Review of a nanobody designed against a ribonuclease P protein

The target was the ribonuclease P protein component from Halanaerobiales: MDNKDESFPKSERLTKTHQFQQVYNHGYSIANNLIVMYMLKKKQKQRRIGFSVSKKIGNAVVRNRIKRILKEIYRRNKNKLITNIDLVLIGRKRISDSSYQEIKRAVFDLFEQAKII

The starting nanobody, numbered sequentially along its chain, was: EVQLVESGGGLVQPGGSLRLSCAASGFTISSSDMSWVRQAPGKGLEWIGRINSDGSTDYNPSLKSLVTISRDNSKNTLYLQMNSLRAEDTATYYCAKIEIMQVKDLEVEIETYWGQGTTVTVSS

Modelled complex:
């Protein structure tokens, strides 16, 4: 039996502008060359995550690819993260020049720095 | 609720022309950046171009001579005019609306709304 949950249901998503805004306004952030991560701790053990990308990355196809990569990294590893938090990952300009493995390392470096993994 | 509905696809002969439509609802099309994107069978997404809220356009350089993006604000509708069509232009064509938010000094895309697509087949 595979105990690893790799889904990304609607209940785990930040989808509305005001939800993103709450995390941006009331959370704190850490960053590296590729990613800014905003974090908002909460009481509820129902993590929500949003993915955004800088407009400077490129056109709609490039941005879509980066958001899909970030979503996949999250989906494959979400069981390693604490649940009482809302997150936003923002892809920065340089991320479009990066491989999947480089992006994954950059995401995990932030997760570890924030001690949410 | 944001909705995008593409139409105007179908079978067309090589060398032909076709105009695709994208009817928008739930937002004012002239207040947004809008893009056209296509996906050939078994291939990845290919960006065609965009029209910005101010009406200016940007195109994929490899397609620029073949396509024109326009809009009719009174009908809240986006258009893609395609000319001199070739078999390689066979694809599903999508329009997209980009939801932008300002975060400090960054403009970030927080959401993309896609239509269901309309299929164009270029065949003799």
């Amino acid at each position: 039996m595979d105990n690893k949950d790799e889904s990304f249901p609607k209940s785990e998503r930040l989808t509305k502008t005001h939800q993103f805004q709450q995390v941006y306004n009331h959370g704190y952030s850490i960053a590296n060359n590729l990613i800014v991560m905003y974090m908002l701790k909460k009481k509820q053990k129902q993590r929500r995550i949003g993915f955004s990308v800088s407009k400077k990355i490129g056109n709609a196809v490039v941005r879509n690819r980066i958001k899909r990569i970030l979503k996949e990294i999250y989906r494959r590893n979400k069981n390693k993260l604490i649940t009482n938090i809302d997150l936003v990952l923002i892809g920065r300009k340089r991320i479009s020049d990066s491989s999947y493995q480089e992006i994954k390392r950059a995401v995990f470096d932030l997760f570890e720095q924030a001690k949410i993994i | 609720e944001v909705q995008l509905v593409e139409s105007g696809g179908g079978l067309v002969q090589p060398g032909g022309s076709l105009r695709l439509s994208c009817a928008a609802s739930g937002f004012t099309i002239s207040s947004s950046d809008m893009s056209w994107v296509r996906q050939a069978p078994g291939k990845g997404l290919e960006w065609i171009g965009r029209i910005n809220s101010d009406g200016s356009t940007d195109y994929n350089p490899s397609l620029k001579s073949l396509v024109t993006i326009s809009r009719d604000n009174s009908k809240n509708t986006l258009y893609l005019q395609m000319n001199s069509l070739r078999a390689e232009d066979t694809a599903t064509y999508y329009c997209a609306k980009i939801e932008i938010m300002q975060v400090k000094d960054l403009e970030v895309e927080i959401e993309t709304y896609w239509g269901q697509g309309t299929t164009v087949t270029v065949s003799s």

All structures and binding effects described here are computed predictions, not measurements.

Following Glu109Trp and Ile110Trp in the binder's CDR3, predicted binding was greatly reduced. Glu109 had formed a backbone hydrogen bond with target Val53 and salt bridges with target Arg63 and Lys67, while Ile110 had rested against target Thr17 and Phe20. The variant could not be placed reliably on the target. Lost charge and added bulk were both plausible causes, and the starting sequence remained the working design.

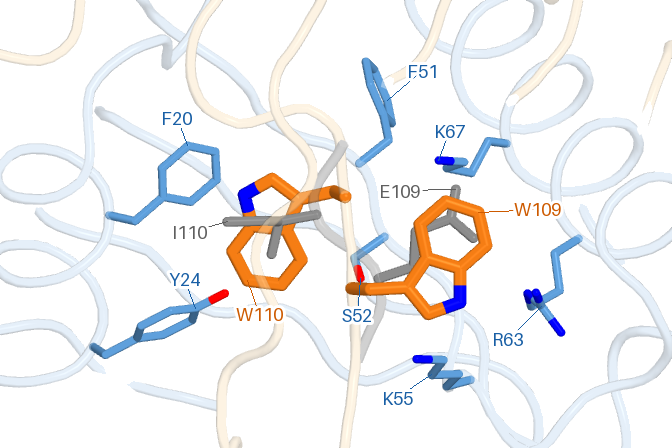
Glu109Trp and Ile110Trp near target Phe20, Arg63 and Lys67, with old side chains in gray, new ones in orange and target residues in blue. Here and below, any dashes link polar atoms that lie close in one sampled model; some don't hold up in repeat predictions, and the text doesn't count them.

Between the working design and a variant with Met101Leu and Leu106Asp, both in CDR3, the better predicted binder was the working design, by far. Met101 had lain against Thr17, Phe20 and Tyr24 on a target helix, whereas Leu106 had no consistent partner. The variant gave no dependable binding mode, and the loss could not be assigned to either mutation.

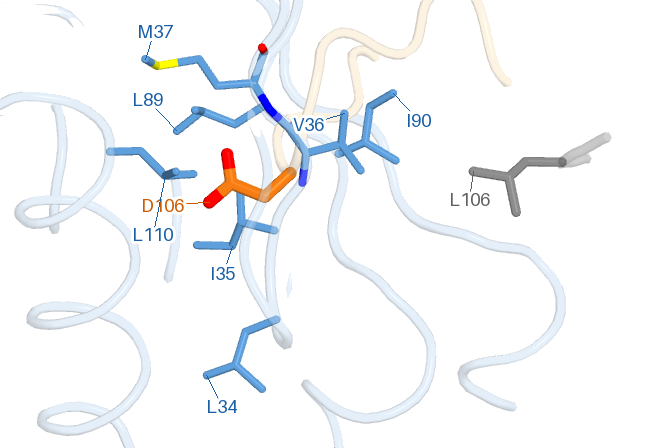
Leu106Asp, with the variant overlaid on the earlier design's pose, beside target Ile35, Val36 and Ile90.

Met101Leu alone lowered predicted affinity sharply. The leucine only grazed target Thr15, Lys16, Thr17 and Phe20 and no longer reached Tyr24. Elsewhere, binder Glu107 lost its packing and salt bridge with target Lys55. In this version of the loop, a shorter, branched side chain apparently could not follow the helix surface as flexible methionine had.

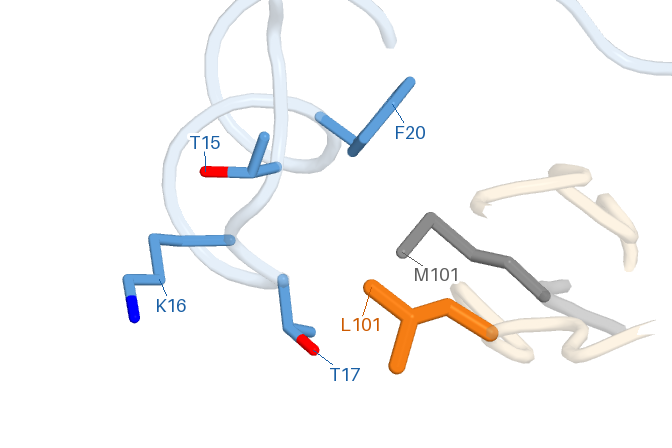
Met101Leu with target Thr15, Lys16, Thr17 and Phe20, the old binder overlaid on the new pose.

Introducing Ser35Tyr in CDR1 was predicted to weaken binding severely. Serine had brushed target Ala60, but tyrosine sat lightly against target Asn64 and Lys71 in a shifted pose. Binder Trp47, Arg50 and Glu109 found new contacts, while Asp33 lost its salt bridge to target Lys55, and Val37 and Leu45 left target Val61. The ring was probably too large for the original arrangement.

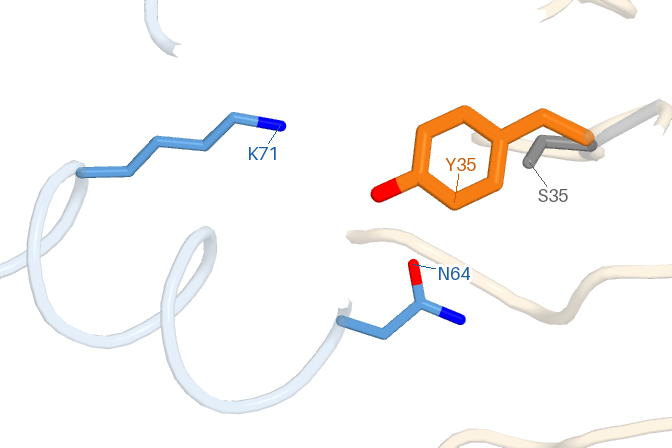
Ser35Tyr with target Asn64 and Lys71, the old binder overlaid on the new pose.

For Glu109Gln with Thr112Tyr in CDR3, the prediction was a large impairment. Glutamine is close to glutamate in shape but lacks the charge that had paired with target Arg63 and Lys67. Tyrosine added a ring where threonine had only skimmed that same Lys67. No reliable complex emerged, and either mutation could have been responsible.

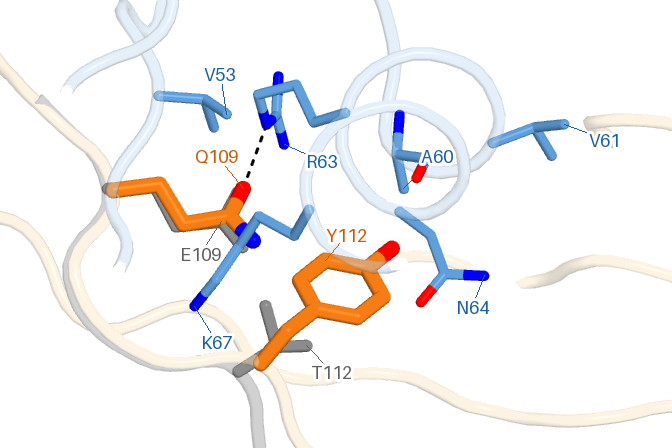
Glu109Gln and Thr112Tyr with target Val53, Arg63, Asn64 and Lys67.

After Val103Ile in CDR3, predicted binding was essentially unaltered. Valine had contacted target Tyr24 and Tyr38, and isoleucine kept only Tyr24. The extra carbon seemed to be tolerated beside these aromatic rings without adding anything useful, so the working design kept valine.

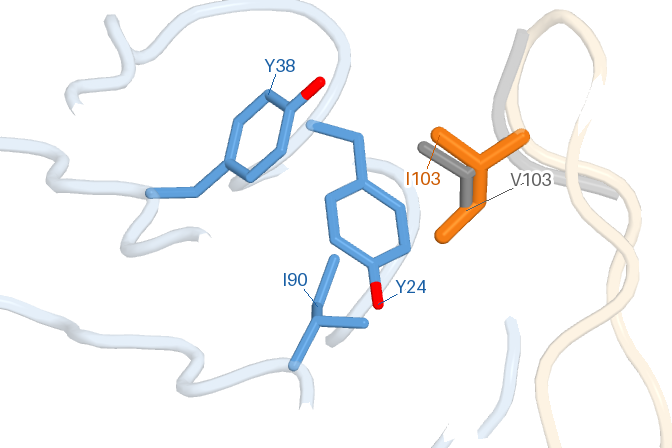
Val103Ile with target Tyr24, Tyr38 and Ile90.

Of the working design and its Glu109Lys variant, the former was expected to bind much better. The mutation put a positive charge where glutamate had bridged target Arg63 and Lys67, and the binder no longer had a well-defined placement. This single change isolated position 109 and suggested that the basic patch needed an acidic partner.

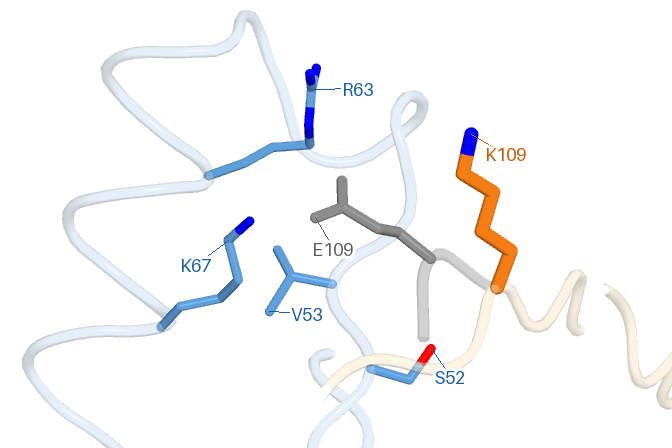
Glu109Lys with target Ser52, Val53, Arg63 and Lys67.

The effect of Arg50Lys in CDR2 was to raise predicted affinity. The binder's arginine had sat close to target Arg63, a meeting of like charges, whereas lysine made no persistent target contact. Since lysine is also positive, the likely benefit came from keeping the charge farther from the target. This variant became the working design.

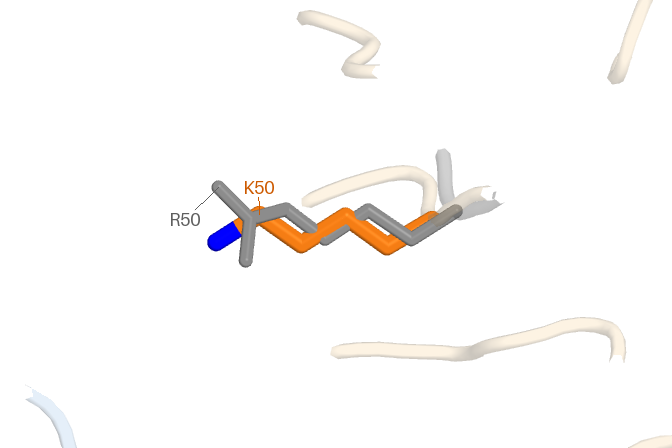
Arg50Lys, with no target residue near enough to be drawn.

Introducing Ile100Ala in CDR3 was predicted to strengthen binding. Isoleucine had pressed against target Lys55, which alanine hardly reached. Reduced contact did not by itself explain the gain, though trimming a hydrophobic side chain may have given that lysine more room among its acidic partners on the binder. Ala100 was carried forward with Lys50.

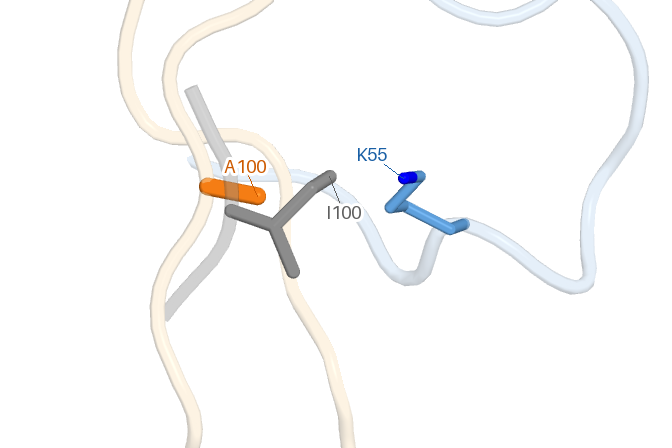
Ile100Ala with target Lys55.

Met101Leu on this updated working design came out as a large predicted impairment. Methionine had spanned target Thr17, Phe20, Gln21 and Tyr24, and leucine held on to Thr17 and Phe20 alone. Binder Thr112 gained a hydrogen bond to target Lys67, but binder Val108 lost its contact with target Val53. Poorer coverage of the helix, again including Tyr24, was a plausible cause.

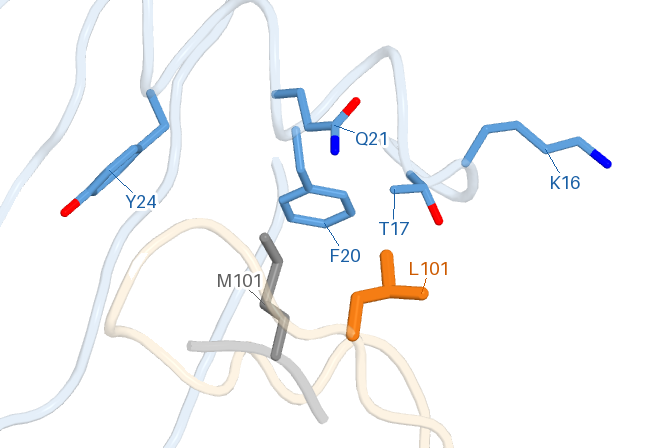
Met101Leu with target Thr17, Phe20, Gln21 and Tyr24.

Following Met101Leu and Leu106Asp together on the same background, modeled binding fell steeply. The pair replaced both the methionine lying along the target helix and a leucine that now lightly touched target Ser54 and Ile90. No trustworthy pose was found. Met101Leu had already been damaging alone, so this design said little about the aspartate.

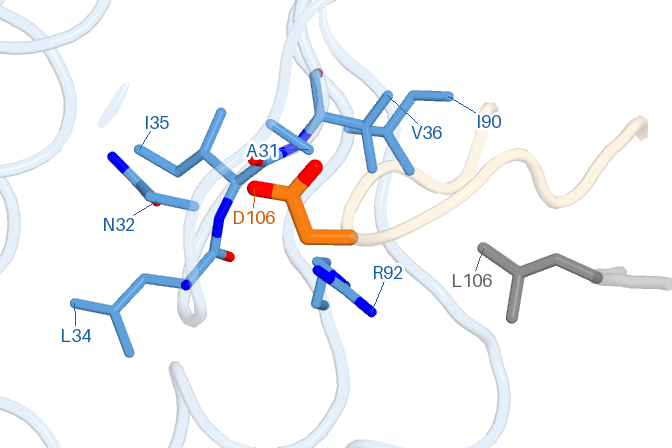
Leu106Asp, with the variant overlaid on the earlier design's pose, near target Leu34, Ile90 and Arg92.

Between the working design and the single Leu106Asp variant, the working design was by far the better predicted binder. Although leucine had made only glancing contact with target Ser54 and Ile90, replacing it left no convincing complex. Those slight contacts did not explain so large a loss, which may have reflected how aspartate suited the loop as it then stood.

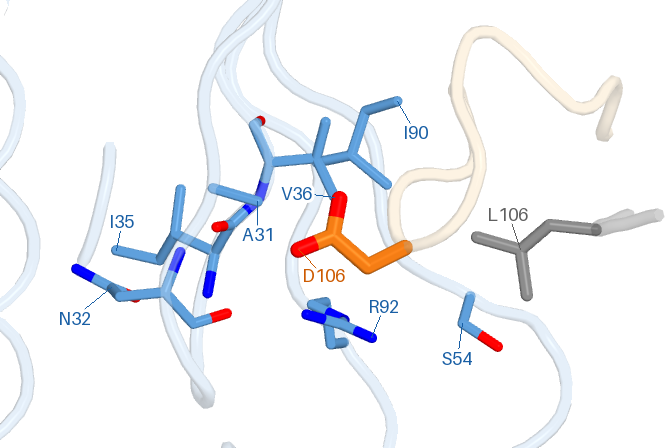
Leu106Asp, with the variant overlaid on the earlier design's pose, near target Ser54, Ile90 and Arg92.

Val108Ile in CDR3 lowered computed affinity. Valine had fitted against Ser52 and Val53 on a target strand, and isoleucine kept both while also reaching target Ile90. The flanking binder residues, Glu107 and Glu109, made backbone hydrogen bonds to the target, so extra bulk may have strained a close pairing. The contacts alone showed no defect, but valine stayed.

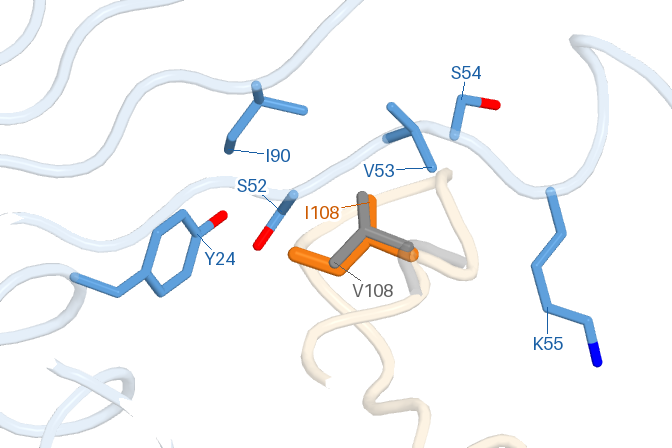
Val108Ile with target Ser52, Val53, Ser54 and Ile90.

Introducing Lys104Gly and Leu106Asp together in CDR3 was predicted to raise binding. Lys104 had only brushed target Tyr38, and glycine made no lasting contact, but Asp106 now sat against target Ser54 and hydrogen bonded to it. The same aspartate had been very harmful with Lys104 present, so its effect depended on position 104. Glycine may have let the loop turn toward the serine, or losing the lysine may have removed a competing attraction within the loop. Lys104Gly was not tested alone, and both mutations entered the working design.

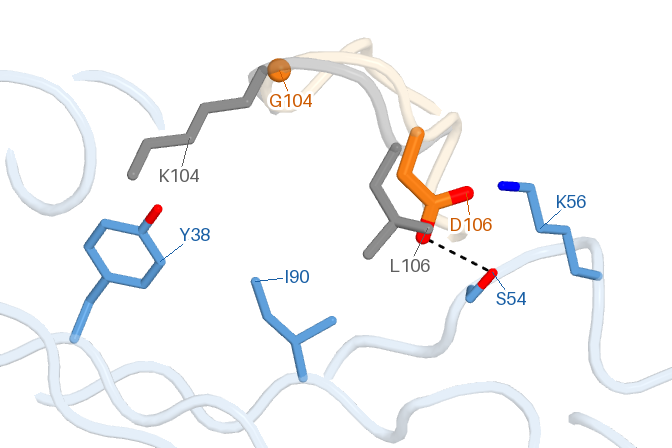
Lys104Gly and Leu106Asp with target Tyr38, Ser54, Lys56 and Ile90.

For Asp33Met in CDR1 with Thr112Leu in CDR3, the computed result was a severe impairment. Asp33 had formed a salt bridge with target Lys55, and Thr112 had lain at the edge of target Lys67. With hydrophobic residues at both positions, the binder's placement became uncertain. Losing the salt bridge was a reasonable explanation, though the two effects were not separated.

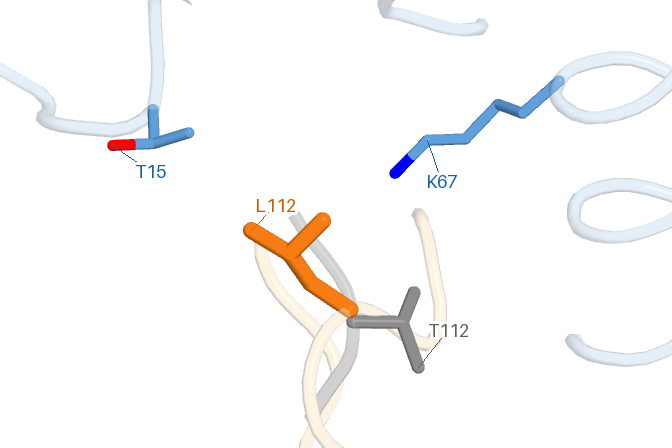
Thr112Leu, with the variant overlaid on the earlier design's pose, near target Thr15 and Lys67.

Following Met101Leu in the loop that now carried Gly104 and Asp106, predicted binding was about the same. Methionine had contacted target Thr17, Gln21 and Tyr24, and leucine retained Thr17 and Tyr24. Both earlier designs with this mutation alone had lost Tyr24, so keeping it may explain the tolerance here. The working design kept methionine.

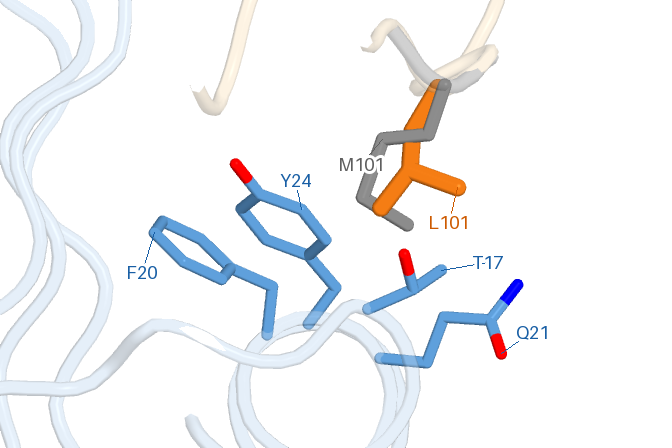
Met101Leu beside target Thr17, Phe20, Gln21 and Tyr24.

Of the working design and a variant with Asp33Tyr and Glu109Arg, the working design was the much stronger predicted binder. The variant adopted a different pose without the salt bridges of either acidic residue. Tyr33 lay against target Gln21 and hydrogen bonded to it, while Arg109 ended up near the like charges of target Lys55 and Arg63. Exchanging attraction for repulsion probably outweighed the new bond, although neither mutation was tested alone.

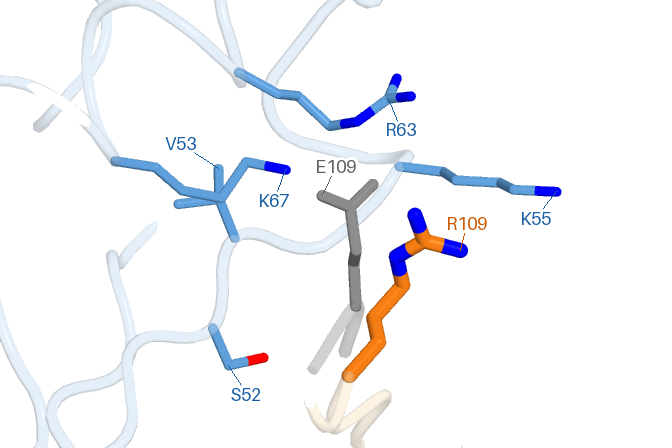
Glu109Arg with target Val53, Lys55, Arg63 and Lys67.

The best design overall carried Arg50Lys, Ile100Ala, Lys104Gly and Leu106Asp. It was predicted to bind far better than the starting nanobody, and its interface was modeled with confidence. Its sequence was: EVQLVESGGGLVQPGGSLRLSCAASGFTISSSDMSWVRQAPGKGLEWIGKINSDGSTDYNPSLKSLVTISRDNSKNTLYLQMNSLRAEDTATYYCAKIEAMQVGDDEVEIETYWGQGTTVTVSS

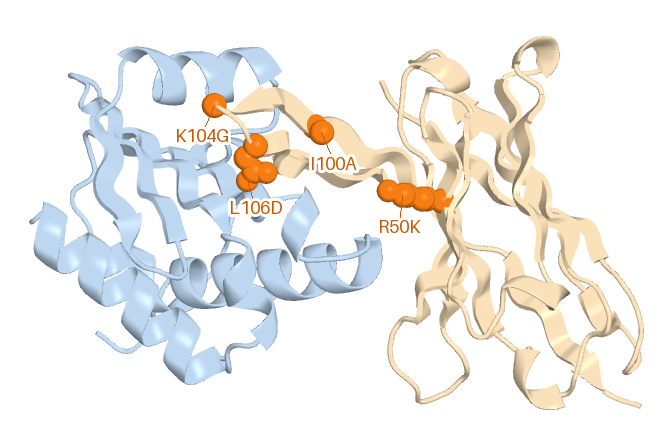
The whole final complex, with the target in pale blue, the binder in pale orange and the side chains that differ from the start as orange spheres.

Taken together, the predictions favored an acidic CDR3 laid along the target from Ser52 to Lys55. Binder Glu107 and Glu109 made backbone hydrogen bonds to target Lys55 and Val53, respectively, with a compact Val108 between them. Binder Asp33 and Glu107 formed salt bridges with target Lys55, and Glu109 did so with target Arg63 and Lys67. Every design that replaced Asp33 or Glu109 fared much worse, though only position 109 was changed alone. Asp106 added a hydrogen bond to target Ser54, but was favored only alongside Gly104.

Around these charges, the models favored hydrophobic contact. On the target helix, binder Met101 covered Thr17, Gln21 and Tyr24, binder Val103 met Tyr24, and binder Ile110 met Thr17 and Phe20, with binder Glu99 adding a hydrogen bond to Thr17. Methionine was the safer choice at 101, since leucine matched it only in the final loop. The nanobody framework also took part, with Val37, Leu45 and Trp47 around target Val61 and Trp114 against target Asn64.

The predictions preferred alanine to isoleucine at binder position 100 and lysine to arginine at 50. They argued against positive charge close to target Arg63, a large ring at binder position 35 and extra bulk at 108. They also cautioned against assuming that a CDR3 mutation would behave the same way once its neighbors had changed.